Nanobody mutations against thiamine-phosphate synthase

The surface that this nanobody covered on bacterial thiamine-phosphate synthase was a patch of helices and adjoining loops. Leucines and alanines made up its nonpolar part, and several aspartates, an arginine and a serine lay alongside them.

Target sequence: MTDLSLHLVTDHRVPFSRLRDIVDAAVGAGVTVVQLRDKLASGGELFARTLDLADVVAGRCTFVVDDRLDIVLAARDRGARVDGIHLGQSDLPVDAARALLGPDALVGWTANTPAHLAAAAAFPEGTVDYLGVGVIRATATKPDHPQPLGVDGFAELAASTALPCVAIGGIGVDDVAALRRAGAAGVAVVSAVCAADDPGAVVRELRAAAA

Starting nanobody: QVQLVESGGGLVQPGGSLRLSCAASGFSLSSEDVWFVGWFRQAPGQGLEAVAAIFVPIGFIYYADSVKGRFTISRDNSKNTLYLQMNSLRAEDTAVYYCAAFVRDYGRGPRTVAYWGQGTLVTVSS

Folding the sequences together gives this model.
Amino acid sequence: MTDLSLHLVTDHRVPFSRLRDIVDAAVGAGVTVVQLRDKLASGGELFARTLDLADVVAGRCTFVVDDRLDIVLAARDRGARVDGIHLGQSDLPVDAARALLGPDALVGWTANTPAHLAAAAAFPEGTVDYLGVGVIRATATKPDHPQPLGVDGFAELAASTALPCVAIGGIGVDDVAALRRAGAAGVAVVSAVCAADDPGAVVRELRAAAA
Amino acid sequence: QVQLVESGGGLVQPGGSLRLSCAASGFSLSSEDVWFVGWFRQAPGQGLEAVAAIFVPIGFIYYADSVKGRFTISRDNSKNTLYLQMNSLRAEDTAVYYCAAFVRDYGRGPRTVAYWGQGTLVTVSS
């Protein structure tokens, strides 16, 4: 069973050398999933960064890559530990990703509307492992985001599915307890950790708020 | 109008060979918008399985473990055609084989559109 309680999603605007340090500190402080997300890196750059972060994580938590199934497959072919992928609504169809990755990989899918949740329920069991549900609050990290759900909107969607729901988008420490009460299997943060002076301290605060 | 048309399926004995073709129209297989092209298969009562794929941006070629060393994916850009050479065929290779192309529309951000052929049946039987 994958522990979905606290995700760190990387911010491409952070220089990679700093991001390595952030990820190391965050994993040491109790992050349970790291998602490498960089839609601007070249394929060669993203491949190298995927191998590097797999070594930094060193199996201490789950490691997934956003969007780039080709990078996941190539990294795994090299023997790197990449546990899975996270896909958005405009990315590769999740059933094609499952077919290429096999039954044991973690597959996450963004699902922000009742129609998205209905589509997730229509796939064969085991196609999607968890849903990313957001955005909770407006955020500069993803300026083209859909209308914010809020905690109540999240609760409504999470109640309508049997799949674990991870809340994402504009989340800080003060949101965690309410989202957990709303049925979140976990929360995902970006700037709360990536922009912090002390990422480890912020992760410990997030973990404490979830308790 | 994107179209993918498979051909080359049929009945073959174990140990035999077949070459599947997938003629593409409405887009070029060499286009920078193509993320990957590949072959998928579905045996009766089974889920969809990826067989082989060419991931164009990084040049990575994927093969399922069950077909490595026996199958070869290739393309001929002058004919706008994707191929699957299937050698040393086994009964377990019996399936409908689908050609697929995954194209990204970068004009409105990263977005993958999937195109599928109608499939061609391969039967491996003694």
């Amino acid at each position: 069973m994958t522990d979905l309680s606290l995700h760190l999603v990387t911010d491409h605007r952070v220089p990679f050398s700093r991001l390595r340090d952030i990820v190391d500190a965050a994993v040491g402080a109790g992050v349970t999933v790291v998602q490498l997300r960089d839609k601007l890196a070249s394929g060669g750059e993203l491949f190298a960064r995927t191998l590097d972060l797999a070594d930094v994580v060193a199996g201490r938590c789950t490691f997934v890559v956003d969007d780039r199934l080709d990078i996941v497959l190539a990294a795994r072919d090299r023997g790197a530990r990449v546990d899975g992928i996270h896909l958005g609504q405009s990315d590769l169809p999740v059933d094609a990703a499952r077919a290429l990755l096999g039954p044991d990989a973690l597959v996450g899918w963004t699902a922000n509307t009742p129609a998205h949740l209905a589509a997730a329920a229509a796939f064969p069991e085991g196609t999607v492992d968890y849903l990313g549900v957001g955005v909770i609050r407006a955020t500069a990290t993803k300026p083209d985001h859909p209308q914010p759900l809020g905690v109540d909107g999240f609760a409504e969607l999470a109640a309508s599915t049997a799949l674990p729901c991870v809340a994402i988008g504009g989340i800080g420490v003060d949101d965690v307890a309410a989202l957990r009460r709303a049925g979140a299997a976990g929360v995902a943060v970006v700037s709360a950790v990536c922009a912090a002076d002390d990422p480890g301290a912020v992760v410990r605060e997030l973990r404490a708020a979830a308790a | 109008q994107v179209q993918l048309v498979e051909s080359g399926g049929g009945l073959v004995q174990p140990g035999g060979s077949l070459r599947l073709s997938c003629a593409a129209s409405g887009f070029s297989l060499s286009s920078e918008d193509v993320w990957f092209v590949g072959w998928f298969r579905q045996a009766p009562g089974q889920g969809l399985e990826a067989v082989a794929a060419i991931f164009v941006p990084i040049g990575f070629i994927y093969y399922a473990d069950s077909v490595k060393g026996r199958f070869t994916i290739s393309r001929d850009n002058s004919k706008n055609t994707l191929y699957l050479q299937m050698n040393s065929l086994r009964a377990e290779d019996t399936a409908v084989y689908y050609c697929a192309a995954f194209v990204r529309d970068y004009g409105r951000g990263p977005r993958t559109v999937a195109y599928w052929g109608q499939g061609t049946l391969v039967t491996v039987s003694s």

All structures and outcomes here came from computational prediction, and none was measured in an experiment. Residues are numbered sequentially along each chain, not by an antibody scheme.

At the start, the nanobody met the target with all three CDR loops, while its framework residues Phe40 and Ala50 rested on target Ala99 and Leu100. Each step made one mutation in the best design so far, which I call the baseline.

1. W35S in CDR1 gave what was likely a far poorer binder than the baseline. Trp35 had lain against target Arg68, Asp70 and Leu92 and formed a hydrogen bond with Asp70. With serine there, the nanobody could not be placed on the target with confidence. My inference is that a small polar side chain left the nonpolar surface at Leu92 poorly covered. Trp35 stayed.

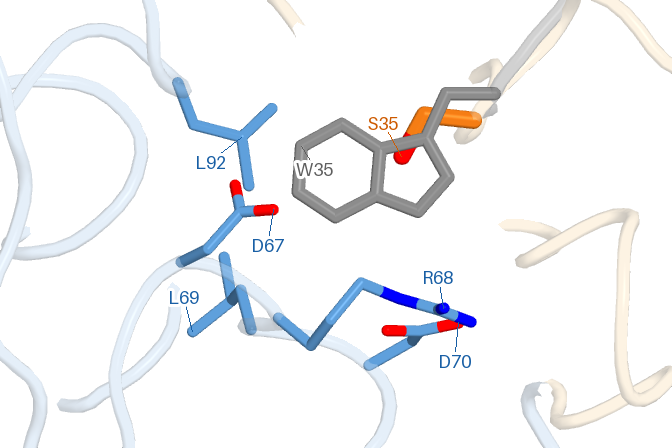
W35S near target Arg68, Asp70 and Leu92, with the old side chain in gray, the new one in orange and target residues in blue. Throughout, dashed lines are the polar contacts of just the one model drawn; the text follows the consensus of the predictions, so the two can differ.

2. I58R in CDR2 likely disfavored complex formation by a wide margin. Ile58 had fitted against target Gly43, Asp70 and Ile71, and the arginine variant had no reliable binding geometry. A nearby aspartate might seem a good partner for arginine, but a glycine lets neighbors come close to the backbone, and that spot probably suited a compact hydrophobic group better than a long charged one. The mutation was dropped.

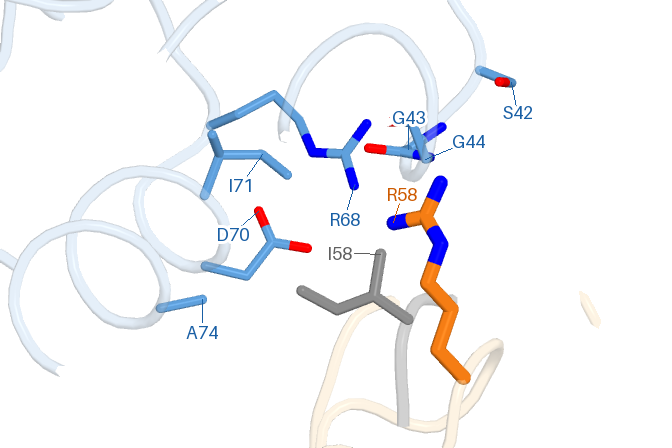
I58R laid onto the earlier design's pose, near target Gly43, Asp70 and Ile71.

3. Relative to the baseline, F36K in CDR1 made the predicted interaction much weaker. Phe36 had touched target Leu92 and Leu100, and no convincing complex emerged with lysine. Leucines offer nothing to compensate a charge that has been taken out of water, which probably made this a costly place for an amino group. Phe36 was retained.

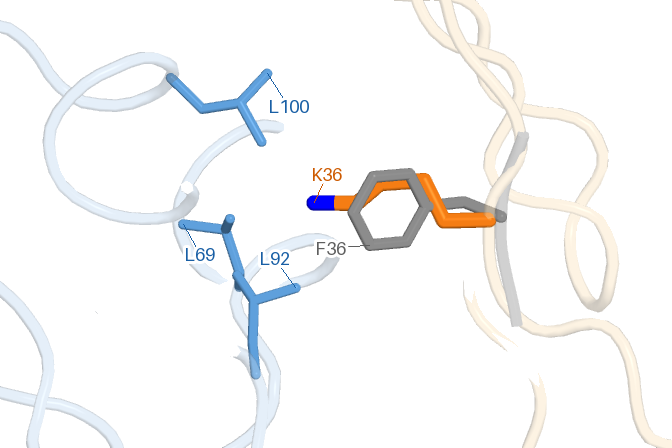
F36K superimposed on the earlier design's pose, with target Leu69, Leu92 and Leu100.

4. The computed outcome of F60I in CDR2 was a large loss in target engagement. The Phe60 ring had stretched across Leu73, Ala74 and Asp77 on one target helix, whereas the variant's placement was uncertain. Isoleucine is also hydrophobic, so shape seems to have mattered: a shorter, branched side chain may not have covered the helix as a flat ring did. The baseline was unchanged.

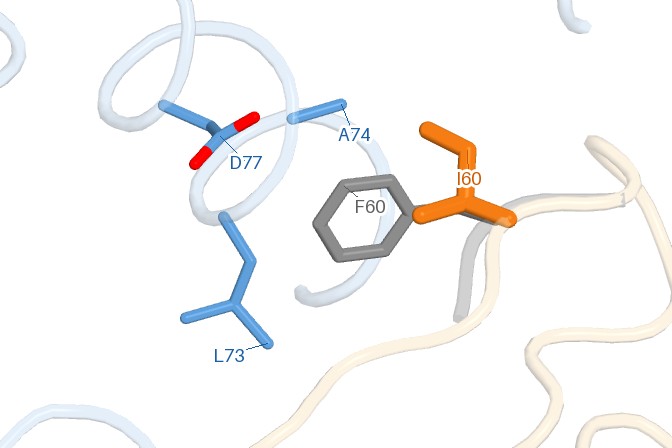
F60I laid onto the earlier design's pose, beside target Leu73, Ala74 and Asp77.

5. T112V in CDR3 was predicted to strengthen binding. Thr112 had made a backbone-to-backbone hydrogen bond with target Ser90 and leaned on Leu92. Valine preserved both and added contact with target Asp91. The two side chains have almost the same shape, with a methyl in place of the hydroxyl, so the gain plausibly came from putting a more hydrophobic group beside Leu92 without disturbing the backbone. T112V was carried into the new baseline.

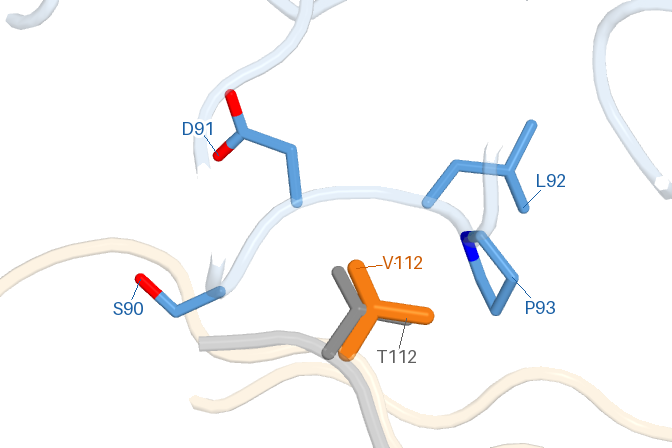
T112V beside the target loop of Ser90, Asp91, Leu92 and Pro93.

6. With F102L in CDR3, the binder was likely much looser than the baseline. Phe102 had sat on target Leu92 and Ala96, and the leucine variant yielded no trustworthy arrangement of the two proteins. Leucine kept the nonpolar character but probably lacked the reach and flat face needed to fill this space. It was not kept.

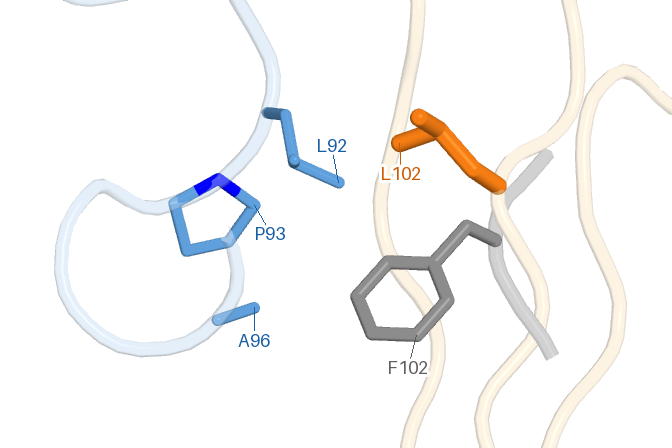
F102L with target Leu92, Pro93 and Ala96.

7. F55N in CDR2 likely made a far worse binder than the baseline. In that baseline, Phe55 contacted target Asp70, Leu73 and Leu100. With asparagine, the prediction no longer settled on a credible complex. A short amide would be a poor substitute for a ring lying against leucines, even with an aspartate nearby as a possible hydrogen-bond partner. Phe55 remained.

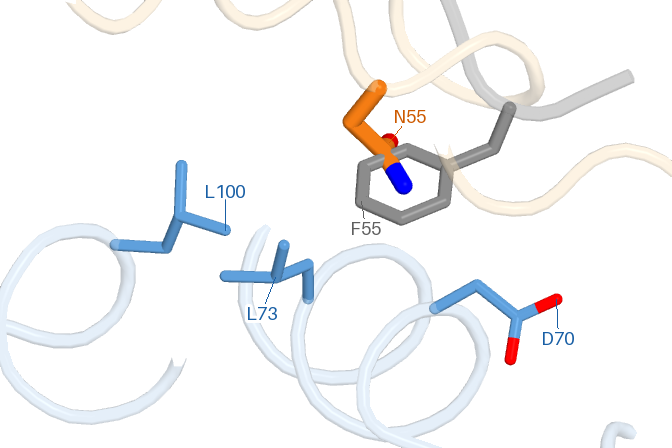
F55N with target Asp70, Leu73 and Leu100.

8. F55L likely worked strongly against complex formation. Leucine offered a hydrophobic replacement for the ring's contacts with target Asp70, Leu73 and Leu100, yet this variant could not be positioned reliably either. That suggested that polarity alone did not explain the asparagine result, and that the size or flatness of phenylalanine also counted. The baseline stood.

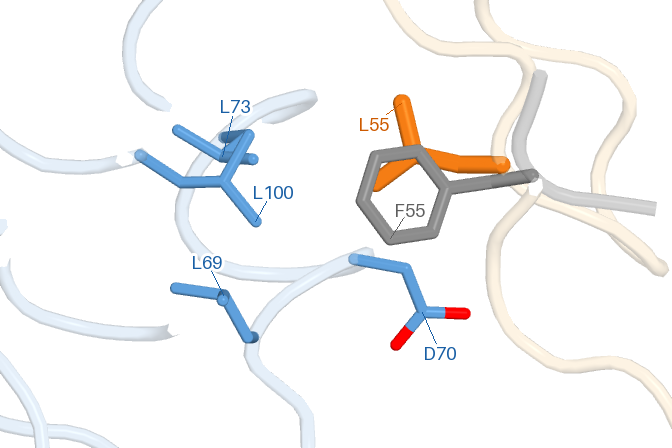
F55L among target Leu69, Asp70, Leu73 and Leu100.

9. Compared with the baseline, W35N made the modelled interaction far weaker. Asparagine can donate a hydrogen bond, as Trp35 did to target Asp70, but the variant gave no dependable bound structure. Like serine, it was polar and offered little to target Leu92, which I suspect was the shared problem. The mutation was discarded.

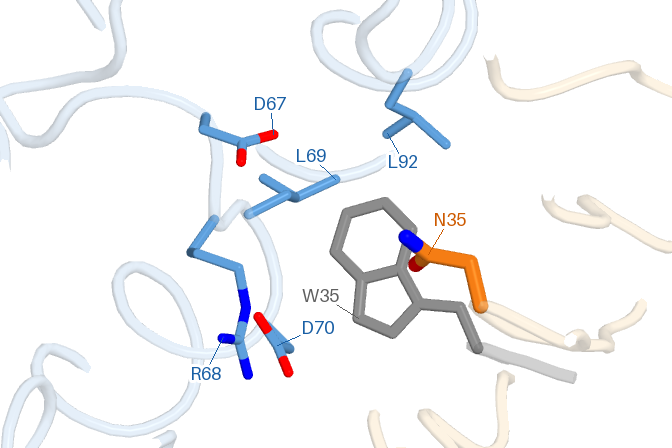
W35N near target Arg68, Asp70 and Leu92.

10. For predicted engagement of the target, F102W was a large loss. Where Phe102 had fitted against target Leu92 and Ala96, tryptophan left the binding mode unresolved. The larger double ring may have crowded the site or distorted CDR3. Together with the leucine result, this pointed to a narrow tolerance for size and shape, and Phe102 stayed.

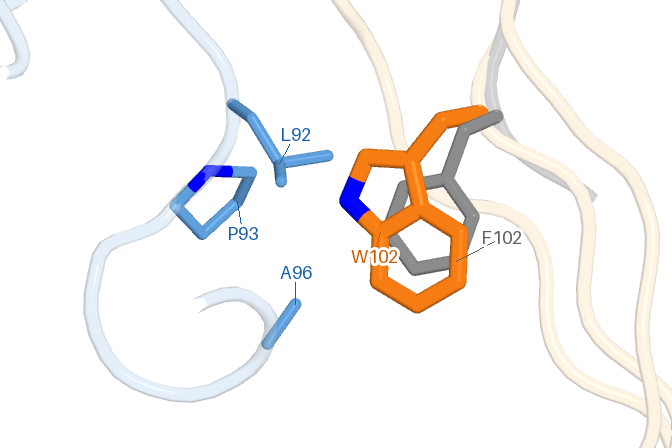
F102W beside target Leu92, Pro93 and Ala96.

11. F36E was predicted to weaken binding severely. It put a carboxylate where Phe36 had met target Leu92 and Leu100, and no well-defined complex resulted. Both a positive and a negative residue had now fared badly here, so the likelier cause was the exchange of a hydrophobic ring for a charge of either sign. The baseline kept its phenylalanine.

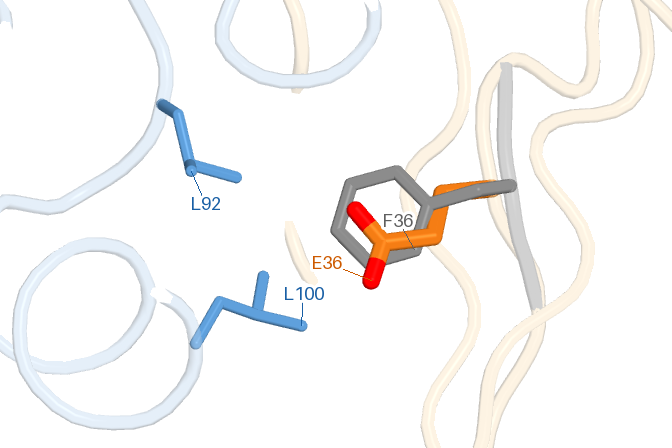
F36E overlaid on the earlier design's pose, with target Leu92 and Leu100.

12. The F55Y variant was likely a much looser binder than the baseline. Tyrosine retained the ring that had contacted target Asp70, Leu73 and Leu100 and added only a hydroxyl, but confidence in the complex was lost. Perhaps the hydroxyl had no room, or was buried without a partner. Aromatic character alone was apparently not enough, and Phe55 was kept.

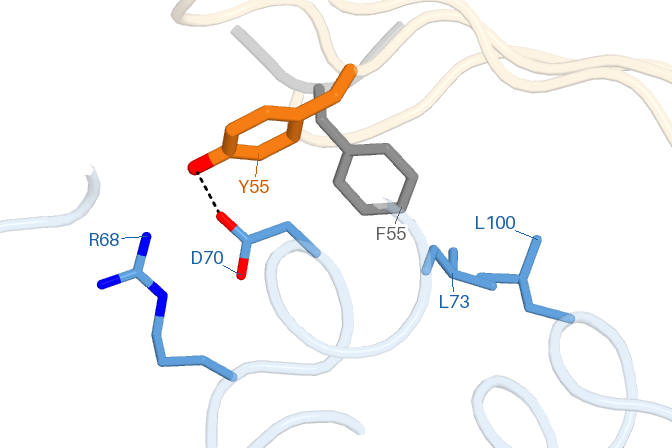
F55Y near target Arg68, Asp70, Leu73 and Leu100.

13. I58A likely gave a poorer binder than the baseline. Ile58 had touched target Gly43, Asp70 and Ile71, whereas alanine made no persistent contact. Elsewhere, binder Phe55 lost touch with target Leu100, and binder Phe60 with target Asp77. The bulk of isoleucine therefore seemed both to fill its own site and to help seat the rest of CDR2. Ile58 was retained.

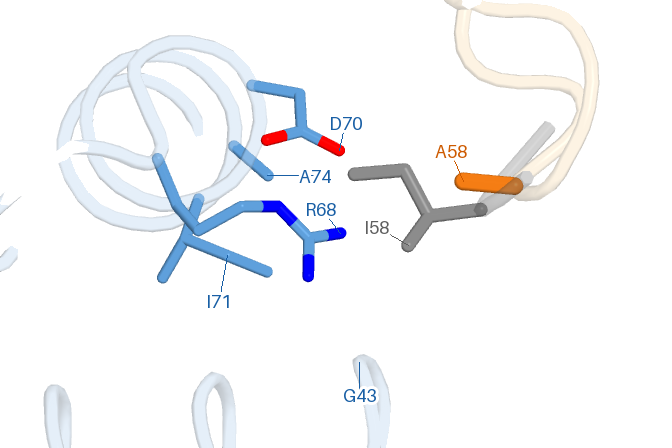
I58A with target Gly43, Asp70 and Ile71.

14. P57D in CDR2 likely favored complex formation, and by a large margin. Pro57 had made no lasting contact with the target, while aspartate formed a salt bridge with target Arg68. It also came close to the like charge of target Asp70, but the attraction apparently outweighed that repulsion. Removing proline's backbone constraint may have contributed too, and this step could not separate the two effects. P57D joined T112V in the baseline.

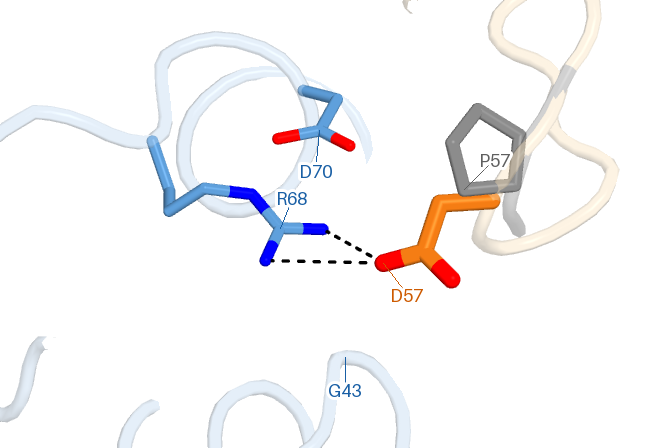
P57D with target Gly43, Arg68 and Asp70.

15. Relative to the new baseline, R111S in CDR3 made the predicted interaction neither clearly stronger nor weaker. Arg111 had rested against target Ser90, and serine did the same. That contact evidently needed neither a long side chain nor a positive charge. With no clear gain, the mutation was not carried forward.

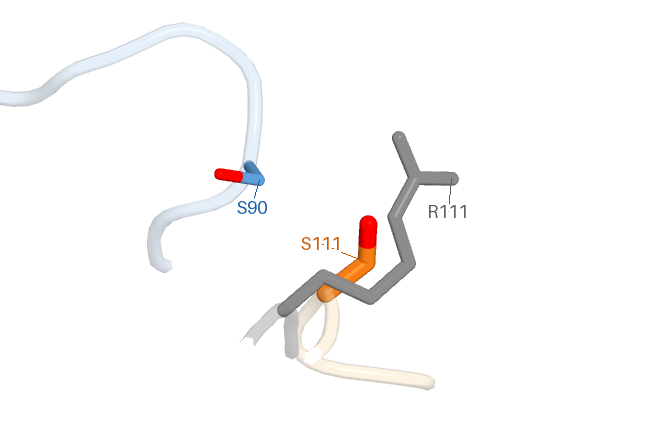
R111S next to target Ser90.

16. The computed outcome of V56P in CDR2 was essentially no change in engagement. Neither valine nor proline made steady contact with the target. The neighboring binder residue Phe55 lost its contact with target Leu100, which suggested a small loop adjustment at little cost. Val56 stayed.

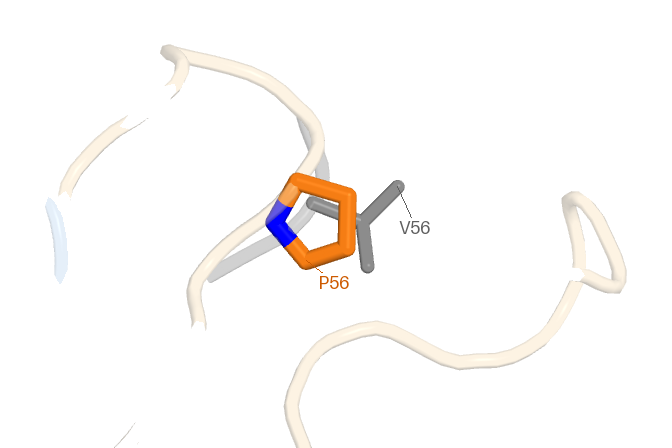
V56P in the nanobody, with no target residue close enough to be drawn.

17. W35V was predicted to strengthen binding. Valine kept the contact with target Leu92 but gave up those with Arg68 and Asp70, including the hydrogen bond. Binder Phe55 gained contact with target Leu69, and binder Val112 with target Pro93. Meanwhile, binder Phe36 lost target Leu100, binder Phe40 lost target Ala99, and the salt bridge from binder Arg104 to target Asp67 disappeared. These mixed changes did not by themselves explain the improvement. Given the serine and asparagine results, I infer that position 35 needed a hydrophobic group against Leu92, and that a compact one let the nanobody settle differently. W35V was kept.

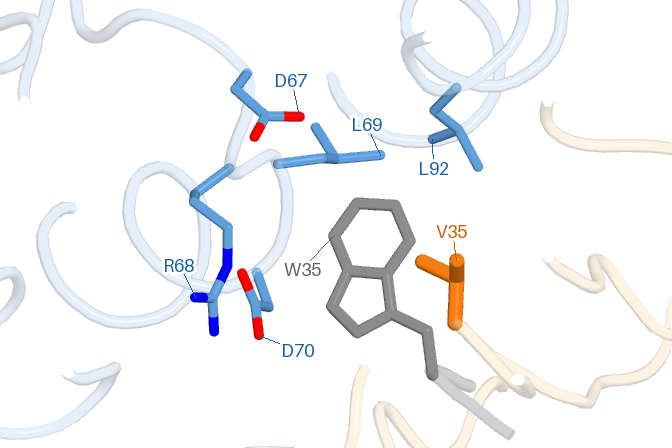
W35V near target Asp67, Arg68, Leu69, Asp70 and Leu92.

The best design overall was W35V/P57D/T112V. It was predicted to bind far better than the starting nanobody, and its interface was modelled with confidence.

Final sequence: QVQLVESGGGLVQPGGSLRLSCAASGFSLSSEDVVFVGWFRQAPGQGLEAVAAIFVDIGFIYYADSVKGRFTISRDNSKNTLYLQMNSLRAEDTAVYYCAAFVRDYGRGPRVVAYWGQGTLVTVSS

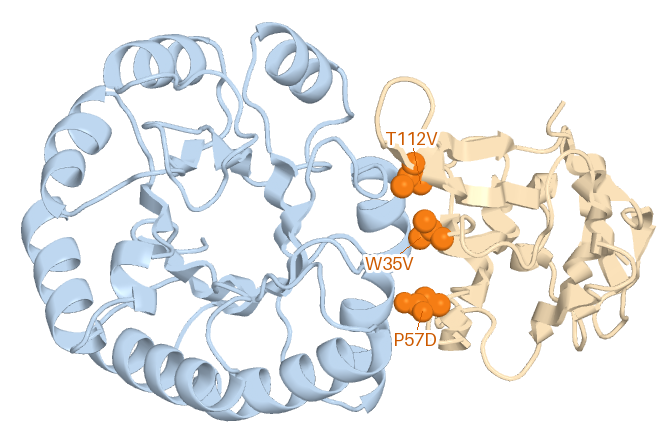
The whole final complex, with the target in pale blue, the nanobody in pale orange and the side chains of W35V/P57D/T112V as orange spheres.

For this target, the predictions favored closely fitted hydrophobic side chains over the leucine-rich patch. In CDR2, Phe55 covered target Leu69, Asp70, Leu73 and Leu100, Ile58 filled the site by target Gly43 and Ile71, and Phe60 lay along the target helix from Leu73 to Asp77. Binder Val35, Phe36, Phe102 and Val112 gathered around target Leu92. Phenylalanine beat every replacement tried at positions 36, 55, 60 and 102, isoleucine did so at 58, and valine was preferred at 35 and 112. Binder Phe40, Ala50, Tyr62 and Pro110 also touched the target in the final complex, but were never varied.

The predictions also favored aspartate at binder position 57, within reach of target Arg68, while positions 56 and 111 each tolerated the one substitution tried. What they argued against was a charge at 36, arginine or alanine at 58, a small polar residue at 35, and even conservative-looking replacements for the phenylalanines at 55, 60 and 102.